Engineer: Which surface of the target, a phosphoglycolate phosphatase from Pseudomonadota, does this nanobody cover?

The target is: MTFLAALFDLDGTLLDSLDDLADAVNATRADDGRPALARTVIEAYVGKGTDHLVARSLEHDAPGSRLTPDEIRRAVRRFGDHYRELSGNKAAPYPGVIEGLAAFRDQGLKMAVVTNKATEFTVPLLRRVGLDEFFQCLVCGDTCPRRKPDPMPFLHACALLGVEPGQALAVGDSINDAQGARAAGITVLAVPYGYRGGLDVRALPVDGIVPSIEGAARWAAQHQEPSLP

The starting nanobody, numbered sequentially along its chain, is: QVQLVESGGGLVQAGGSLRLSCAASGFTFRNYMMTWYRQAPGKEREWVAAIFGNTGFTHYADSVKGRFTISRDNAKNTVYLQMNSLKPEDTAVYYCNVRRLSRLGFTESYWGQGTQVTVSA

This is the structural model for those sequences.
Amino acid sequence: MTFLAALFDLDGTLLDSLDDLADAVNATRADDGRPALARTVIEAYVGKGTDHLVARSLEHDAPGSRLTPDEIRRAVRRFGDHYRELSGNKAAPYPGVIEGLAAFRDQGLKMAVVTNKATEFTVPLLRRVGLDEFFQCLVCGDTCPRRKPDPMPFLHACALLGVEPGQALAVGDSINDAQGARAAGITVLAVPYGYRGGLDVRALPVDGIVPSIEGAARWAAQHQEPSLP
Amino acid sequence: QVQLVESGGGLVQAGGSLRLSCAASGFTFRNYMMTWYRQAPGKEREWVAAIFGNTGFTHYADSVKGRFTISRDNAKNTVYLQMNSLKPEDTAVYYCNVRRLSRLGFTESYWGQGTQVTVSA
């Protein structure tokens, strides 16, 4: 195989961002006089987009009831107001992320973020944590009409980078990454430290499990076909 | 300035065909994913099909898969939707769309004015 691009999930893969998300969720709950949820409860709702995170977090108190679409839109707006202030306060790259991204760059790979997180939250977060300069493009939760685990965000990232899916390597932490990348025909690796809602990383349909983004860069170098003269 | 102009709509009987066109200007057309949406009376706008930039990969909503074909002509800055085996349920205003990331970090959607497709029983 010859990898020409690497595609990364954000929350739970590049950034340990759960504390900021939990703070924003709990600020949104406090607007309604609701008690805070534990970090582990909120973790289970991460990865399916902002509307899902907010709706499930508010529905937690009455598991049999559902917010209406209008209630969800209003709650997402309130969440957004809080998260704009809180995003990046506690978030940090996982160990090995900066080293791994630099190693992928030194190997000559183009790089993109592929996340279900909305663009309005993704761009400022990447800038604040100092990772934005690594990436040639961002595919966010509102960039395409379909989100992960649909293959469309991955296929779009490949198109923007000018590579074929068979020339791309995806790195993520959850079933959404594994399913989306495989459906796109993209080699996919998982990191074990992310947000899977209790699913064992060994159960993910991936081509490898690596301990870090630096480990993913080593994996890529070891699985490259040698260049011919 | 981004402009999208749809054409090719009309009245057709069930089982018939139409070809929609969307002429695009004001951006580097070949680099962008182009999409078709539709909106039936009293319903939310729904995604129909997408075609990716230089690679030409296509993706379709389940309701139209196998009946509709999206294509593009980068020399003419035009995207097409060939609609075959039309059903009354396909009756809608069809919109062409492009999404672009702004410098401010928002995804901006640009829409055409739409073209009416009416499928009679």

Analyst: It covers a loop and the neighboring helix. On the target's loop, the binder's Trp47 meets Pro145 and Arg146, its Thr107 meets Thr143, and its His59 hydrogen-bonds to Asp150. The target's helix offers Met152, Leu155, His156 and Ala159 to binder residues including Met33, Phe52 and Phe57. Every structure and outcome here is computed rather than measured.

Engineer: What happens with F57R and R99K in the binder?

Analyst: Phe57, in CDR2, rests on target Leu155, while Arg99, in CDR3, grazes the target loop from Asp142 to Pro145. The variant ranks worse than the start. It yields no reliable pose, so neither replacement can be singled out.

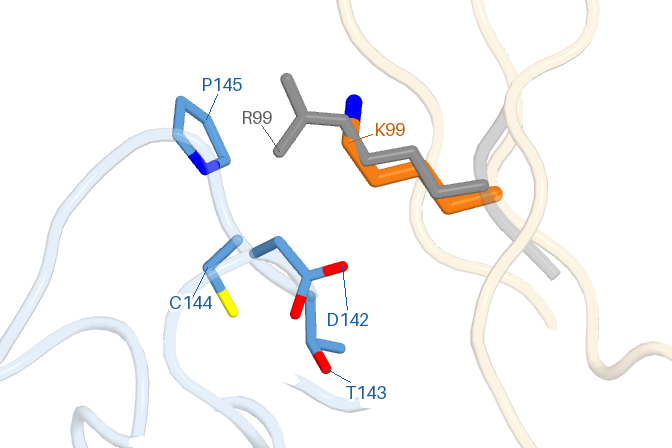
R99K is laid onto the earlier pose, with the old side chain gray, the new one orange and target Asp142 to Pro145 blue. Dashes in these pictures mark polar contacts in a single prediction; the description keeps to bonds found in a majority of the models.

Engineer: And R99H alone?

Analyst: This alters the same light loop contact, and it underperforms in silico. Without a dependable pose, contacts cannot explain why. The start remains the working design.

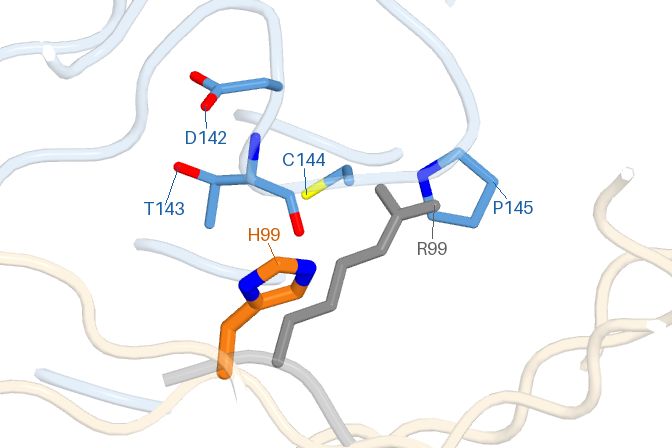
R99H is shown beside target Asp142 to Pro145.

Engineer: What about T55L?

Analyst: Thr55, in CDR2, has no steady partner. Predicted binding is greatly improved, and this becomes the working design. Leu55 lies against target Gly162, just past the helix, and binder Met33, Phe57 and His59 gain contacts with target Pro145, Ala159 and Pro151, respectively. A longer nonpolar side chain probably anchors this edge and helps the rest settle.

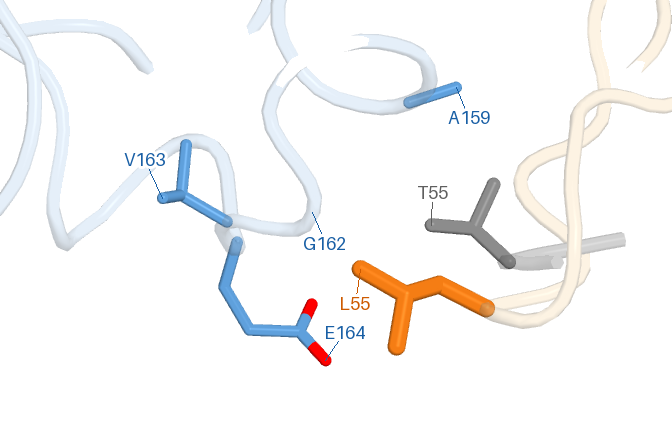
T55L is shown with target Ala159, Gly162, Val163 and Glu164.

Engineer: How do F52Y and F57Y fare together?

Analyst: In CDR2, Phe52 covers target Leu155, His156 and Ala159, and Phe57 now meets target Ala159, Glu164 and Pro165. The pair is strongly disfavored by the calculation, and no trustworthy pose emerges. Burying a hydroxyl without a partner may be costly, though either ring could be responsible.

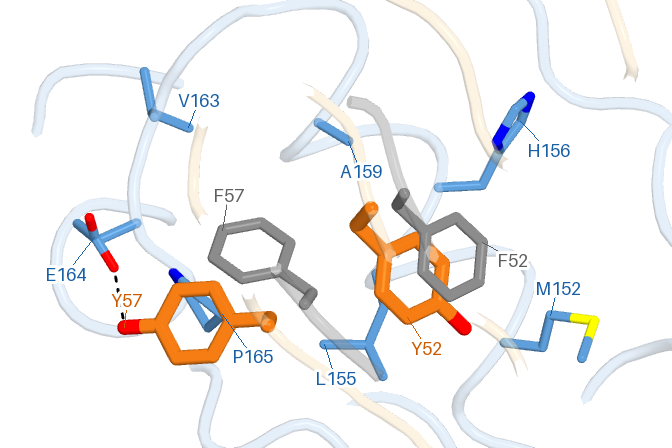
F52Y and F57Y appear with target residues including Leu155, His156, Ala159 and Pro165.

Engineer: What of F57M, L104M and S109E?

Analyst: Phe57 has those same partners. In CDR3, Leu104 brushes target Thr119, Val123, Arg127 and Leu138, and Ser109 has no stable contact. The variant outperforms the working design in silico, so all three replacements carry forward. Met57 fits against target Leu155, Cys158, Ala159 and Pro165, while Met104 stays marginal and Glu109 stays free. Binder His59 loses its packing against target Asp150. Flexible methionine may follow the helix better than a ring, but its contribution is not isolated.

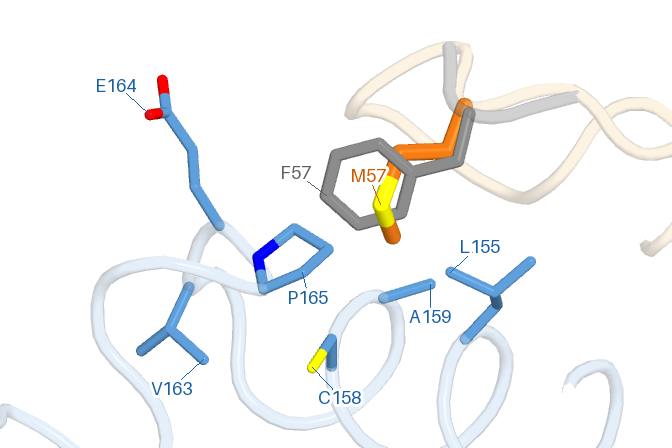
F57M is shown with target residues including Leu155, Cys158, Ala159 and Pro165.

Engineer: What does G105L do?

Analyst: Gly105, in CDR3, hydrogen-bonds through its backbone to target Thr119. Predicted binding is reduced. Leu105 sits instead on target Phe135 and Leu138. Despite gains in CDR2, binder Met33 and Arg99 both lose target Pro145, suggesting that the added bulk shifts the binder.

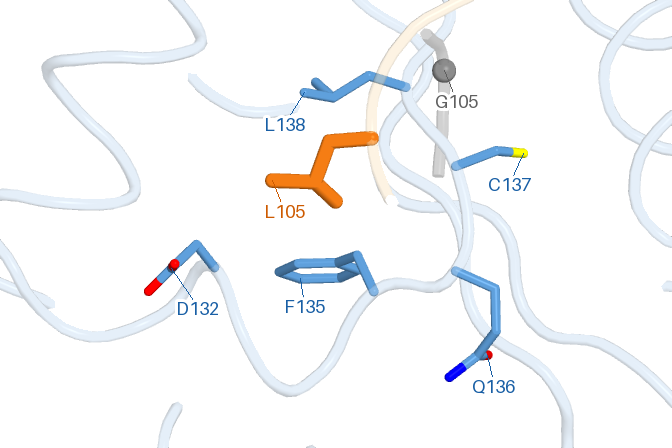
G105L appears near target Phe135 and Leu138, with the old binder laid onto the new pose.

Engineer: And R99N with L101V?

Analyst: Arg99 now rests on target Pro145, and its CDR3 neighbor Leu101 on target His156 and Leu160. This variant ranks far worse and cannot be placed with confidence. Shorter side chains might lose those contacts, but that is conjecture.

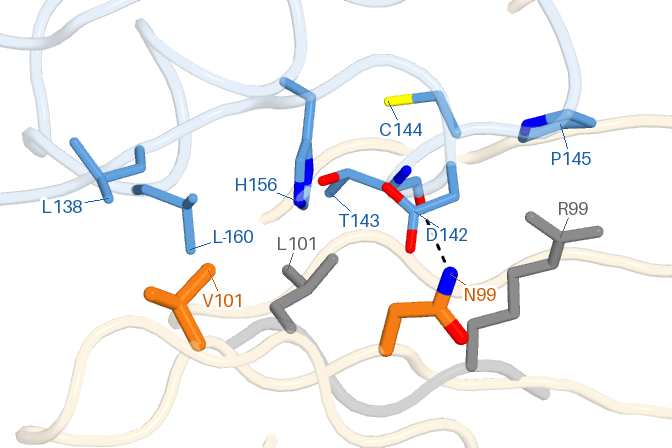
R99N and L101V are shown with target residues including Pro145, His156 and Leu160.

Engineer: How about H59F with R103I?

Analyst: His59, in CDR2, hydrogen-bonds to target Asp150 and lies against Pro151, Met152 and Leu155. The binder's Arg103, in CDR3, skims target Gln136 to Leu138. The variant is far inferior by the score. Phe59 keeps the packing but cannot make the hydrogen bond, and Ile103 has no steady partner. CDR3 also loses contacts with target Pro145 and Thr119. The missing bond is a plausible cause, though R103I may contribute.

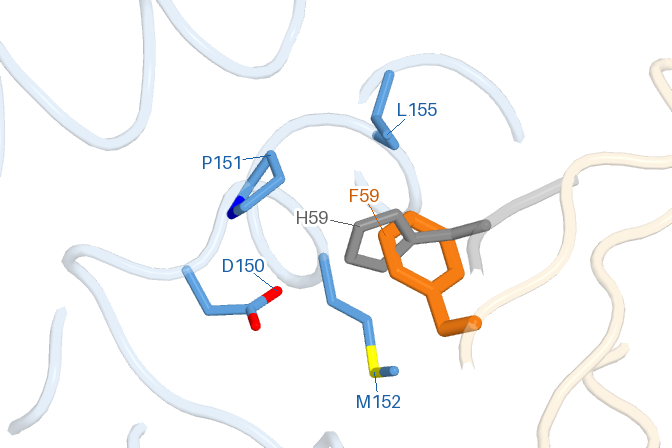
H59F is shown with target Asp150, Pro151, Met152 and Leu155.

Engineer: What comes of R99Y?

Analyst: Arg99 leans on target Pro145, and this replacement underperforms badly in silico. Tyr99 keeps that contact and adds target Thr143, but binder Gly105 loses its bond to target Thr119. Since histidine is also disfavored here, arginine's flexible reach or charge may support the arrangement of CDR3.

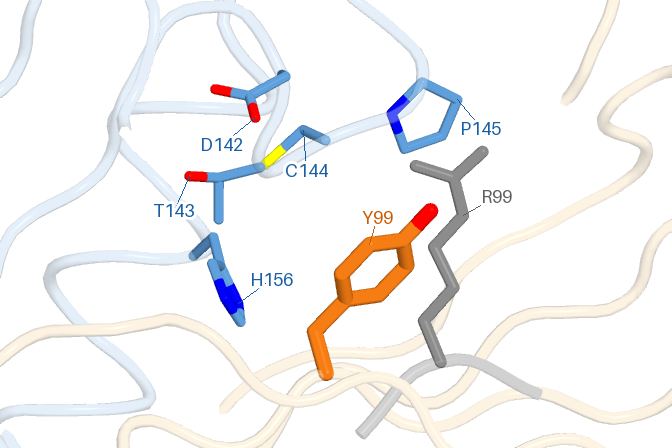
R99Y appears with target Asp142 to Pro145 and His156.

Engineer: And L55A, R103I and F106W together?

Analyst: Leu55 touches target Gly162, Arg103 skims target Gln136 to Leu138, and Phe106, in CDR3, meets target Thr119. Predicted binding is sharply reduced. Neither Ala55 nor Ile103 holds a contact, although Trp106 reaches target Thr119 and Glu120. Losing leucine is a reasonable suspect given T55L, but it is not separated from the others.

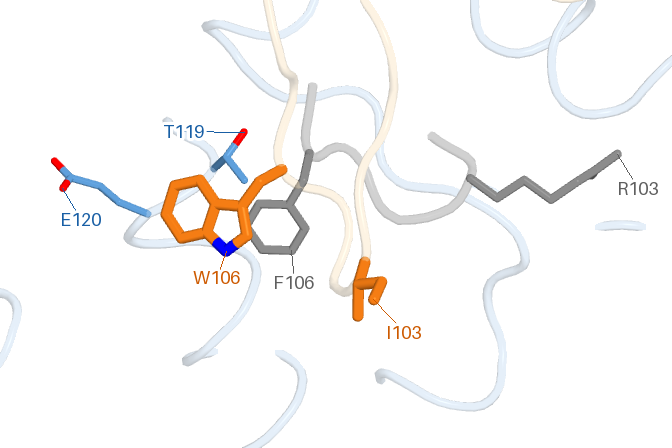
R103I and F106W appear with target Thr119 and Glu120, with the old binder laid onto the new pose.

Engineer: What about L55R with S102A?

Analyst: Leu55 sits on target Gly162, and Ser102, in CDR3, has no steady partner. The calculation strongly disfavors the pair. Arg55 gains a hydrogen bond to the target's Gly162 backbone and a salt bridge to its Glu164. Binder Ala102 stays free, and Gly105 loses its bond to target Thr119. The new polar contacts may not repay the cost of stripping water from charged groups.

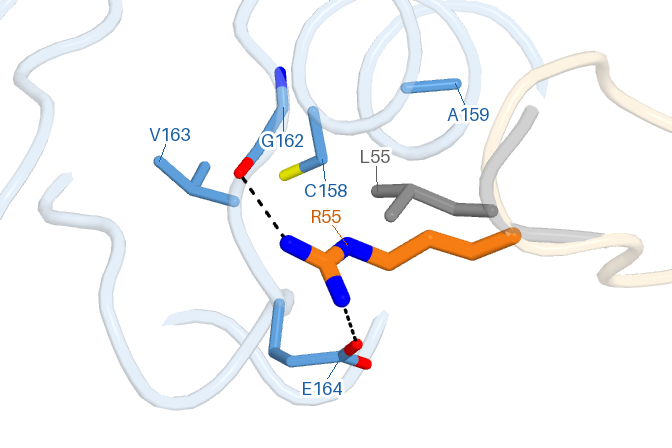
L55R is shown with target residues including Gly162 and Glu164.

Engineer: How does G105E do?

Analyst: It replaces the glycine bonded to target Thr119, and it ranks worse. Glu105 finds no lasting partner, although binder Met104 gains target Leu138. Both leucine and glutamate lose the backbone bond, so this part of CDR3 may need glycine's small size or flexibility.

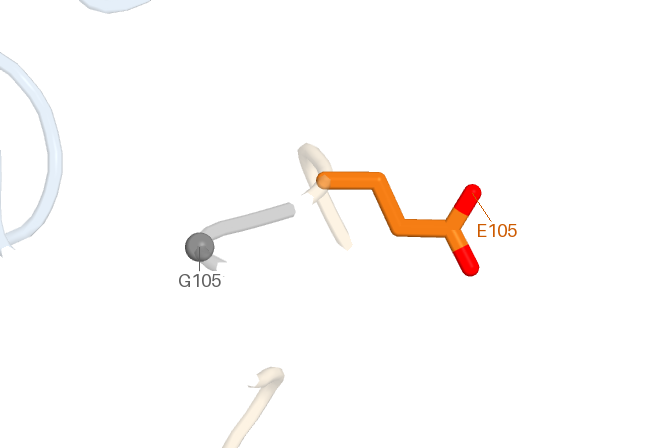
G105E is shown with the old binder laid onto the new pose and no target residue near enough to draw.

Engineer: And L101T with M104I?

Analyst: Leu101 contacts target His156 and Leu160, while Met104 grazes target Thr119, Val123 and Leu138. The variant is superior by the score and becomes the working design. Thr101 only brushes target Thr143, and Ile104 only brushes target Val123, so the contacts do not explain the gain.

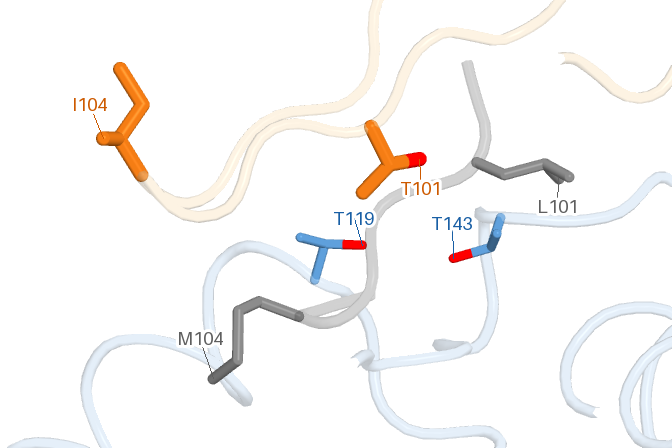
L101T and M104I appear with target Thr119 and Thr143, with the old binder laid onto the new pose.

Engineer: What happens with M57F and R99Y?

Analyst: Met57 lies on target Leu155, Ala159 and Pro165, and Arg99 on target Pro145. The pair underperforms in silico. Phe57 trades target Leu155 for Cys158 and Glu164. Binder Tyr99 keeps target Pro145, and binder Thr107 gains a hydrogen bond to the target's Thr143 backbone, but binder Met33 and Trp47 lose that proline. Poorer enclosure of the proline may be the cost, from either replacement.

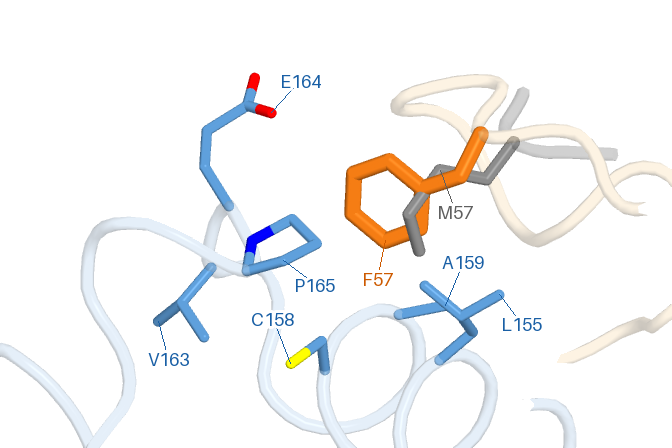
M57F is shown with target residues including Leu155, Cys158, Glu164 and Pro165.

Engineer: Which design is best overall?

Analyst: The one carrying T55L, F57M, L101T, L104I and S109E. It ranks far better than the start, and its predicted interface is confident.

Its sequence is: QVQLVESGGGLVQAGGSLRLSCAASGFTFRNYMMTWYRQAPGKEREWVAAIFGNLGMTHYADSVKGRFTISRDNAKNTVYLQMNSLKPEDTAVYYCNVRRTSRIGFTEEYWGQGTQVTVSA

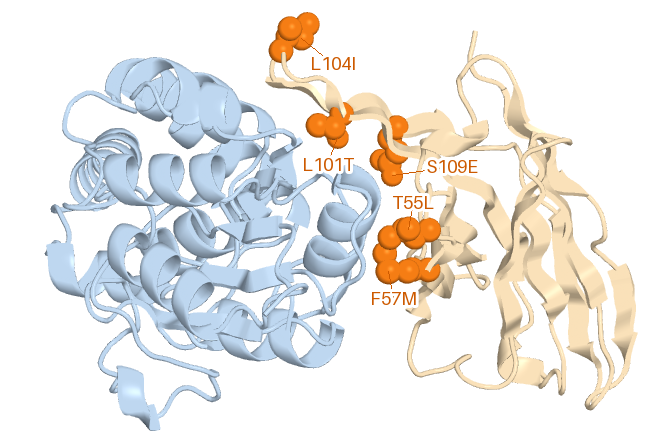
The whole final complex shows the target in pale blue, the binder in pale orange and the side chains that differ from the start as orange spheres.

Engineer: So what does this target want from a binder?

Analyst: The predictions favor a largely nonpolar CDR2 over the target's helix, with Phe52 on the stretch from Met152 to Ala159 and flexible Met57 alongside. Binder Leu55, the clearest single gain, ends up against target Val163 and Glu164. Binder His59 combines packing with a hydrogen bond to target Asp150, while binder Met33, Tyr37, Trp47 and Arg99 surround target Pro145.

In CDR3, they favor Thr101 and Ile104 as a pair, and keeping Arg99 and Gly105. Arg103, which bonds to the target's Asp132 backbone in the final model, may also be worth keeping. On the weaker evidence of combined replacements, they disfavor tyrosines at binder positions 52 and 57, alanine or arginine at 55, and phenylalanine at 59. An added contact, even a salt bridge, does not by itself mean better predicted binding.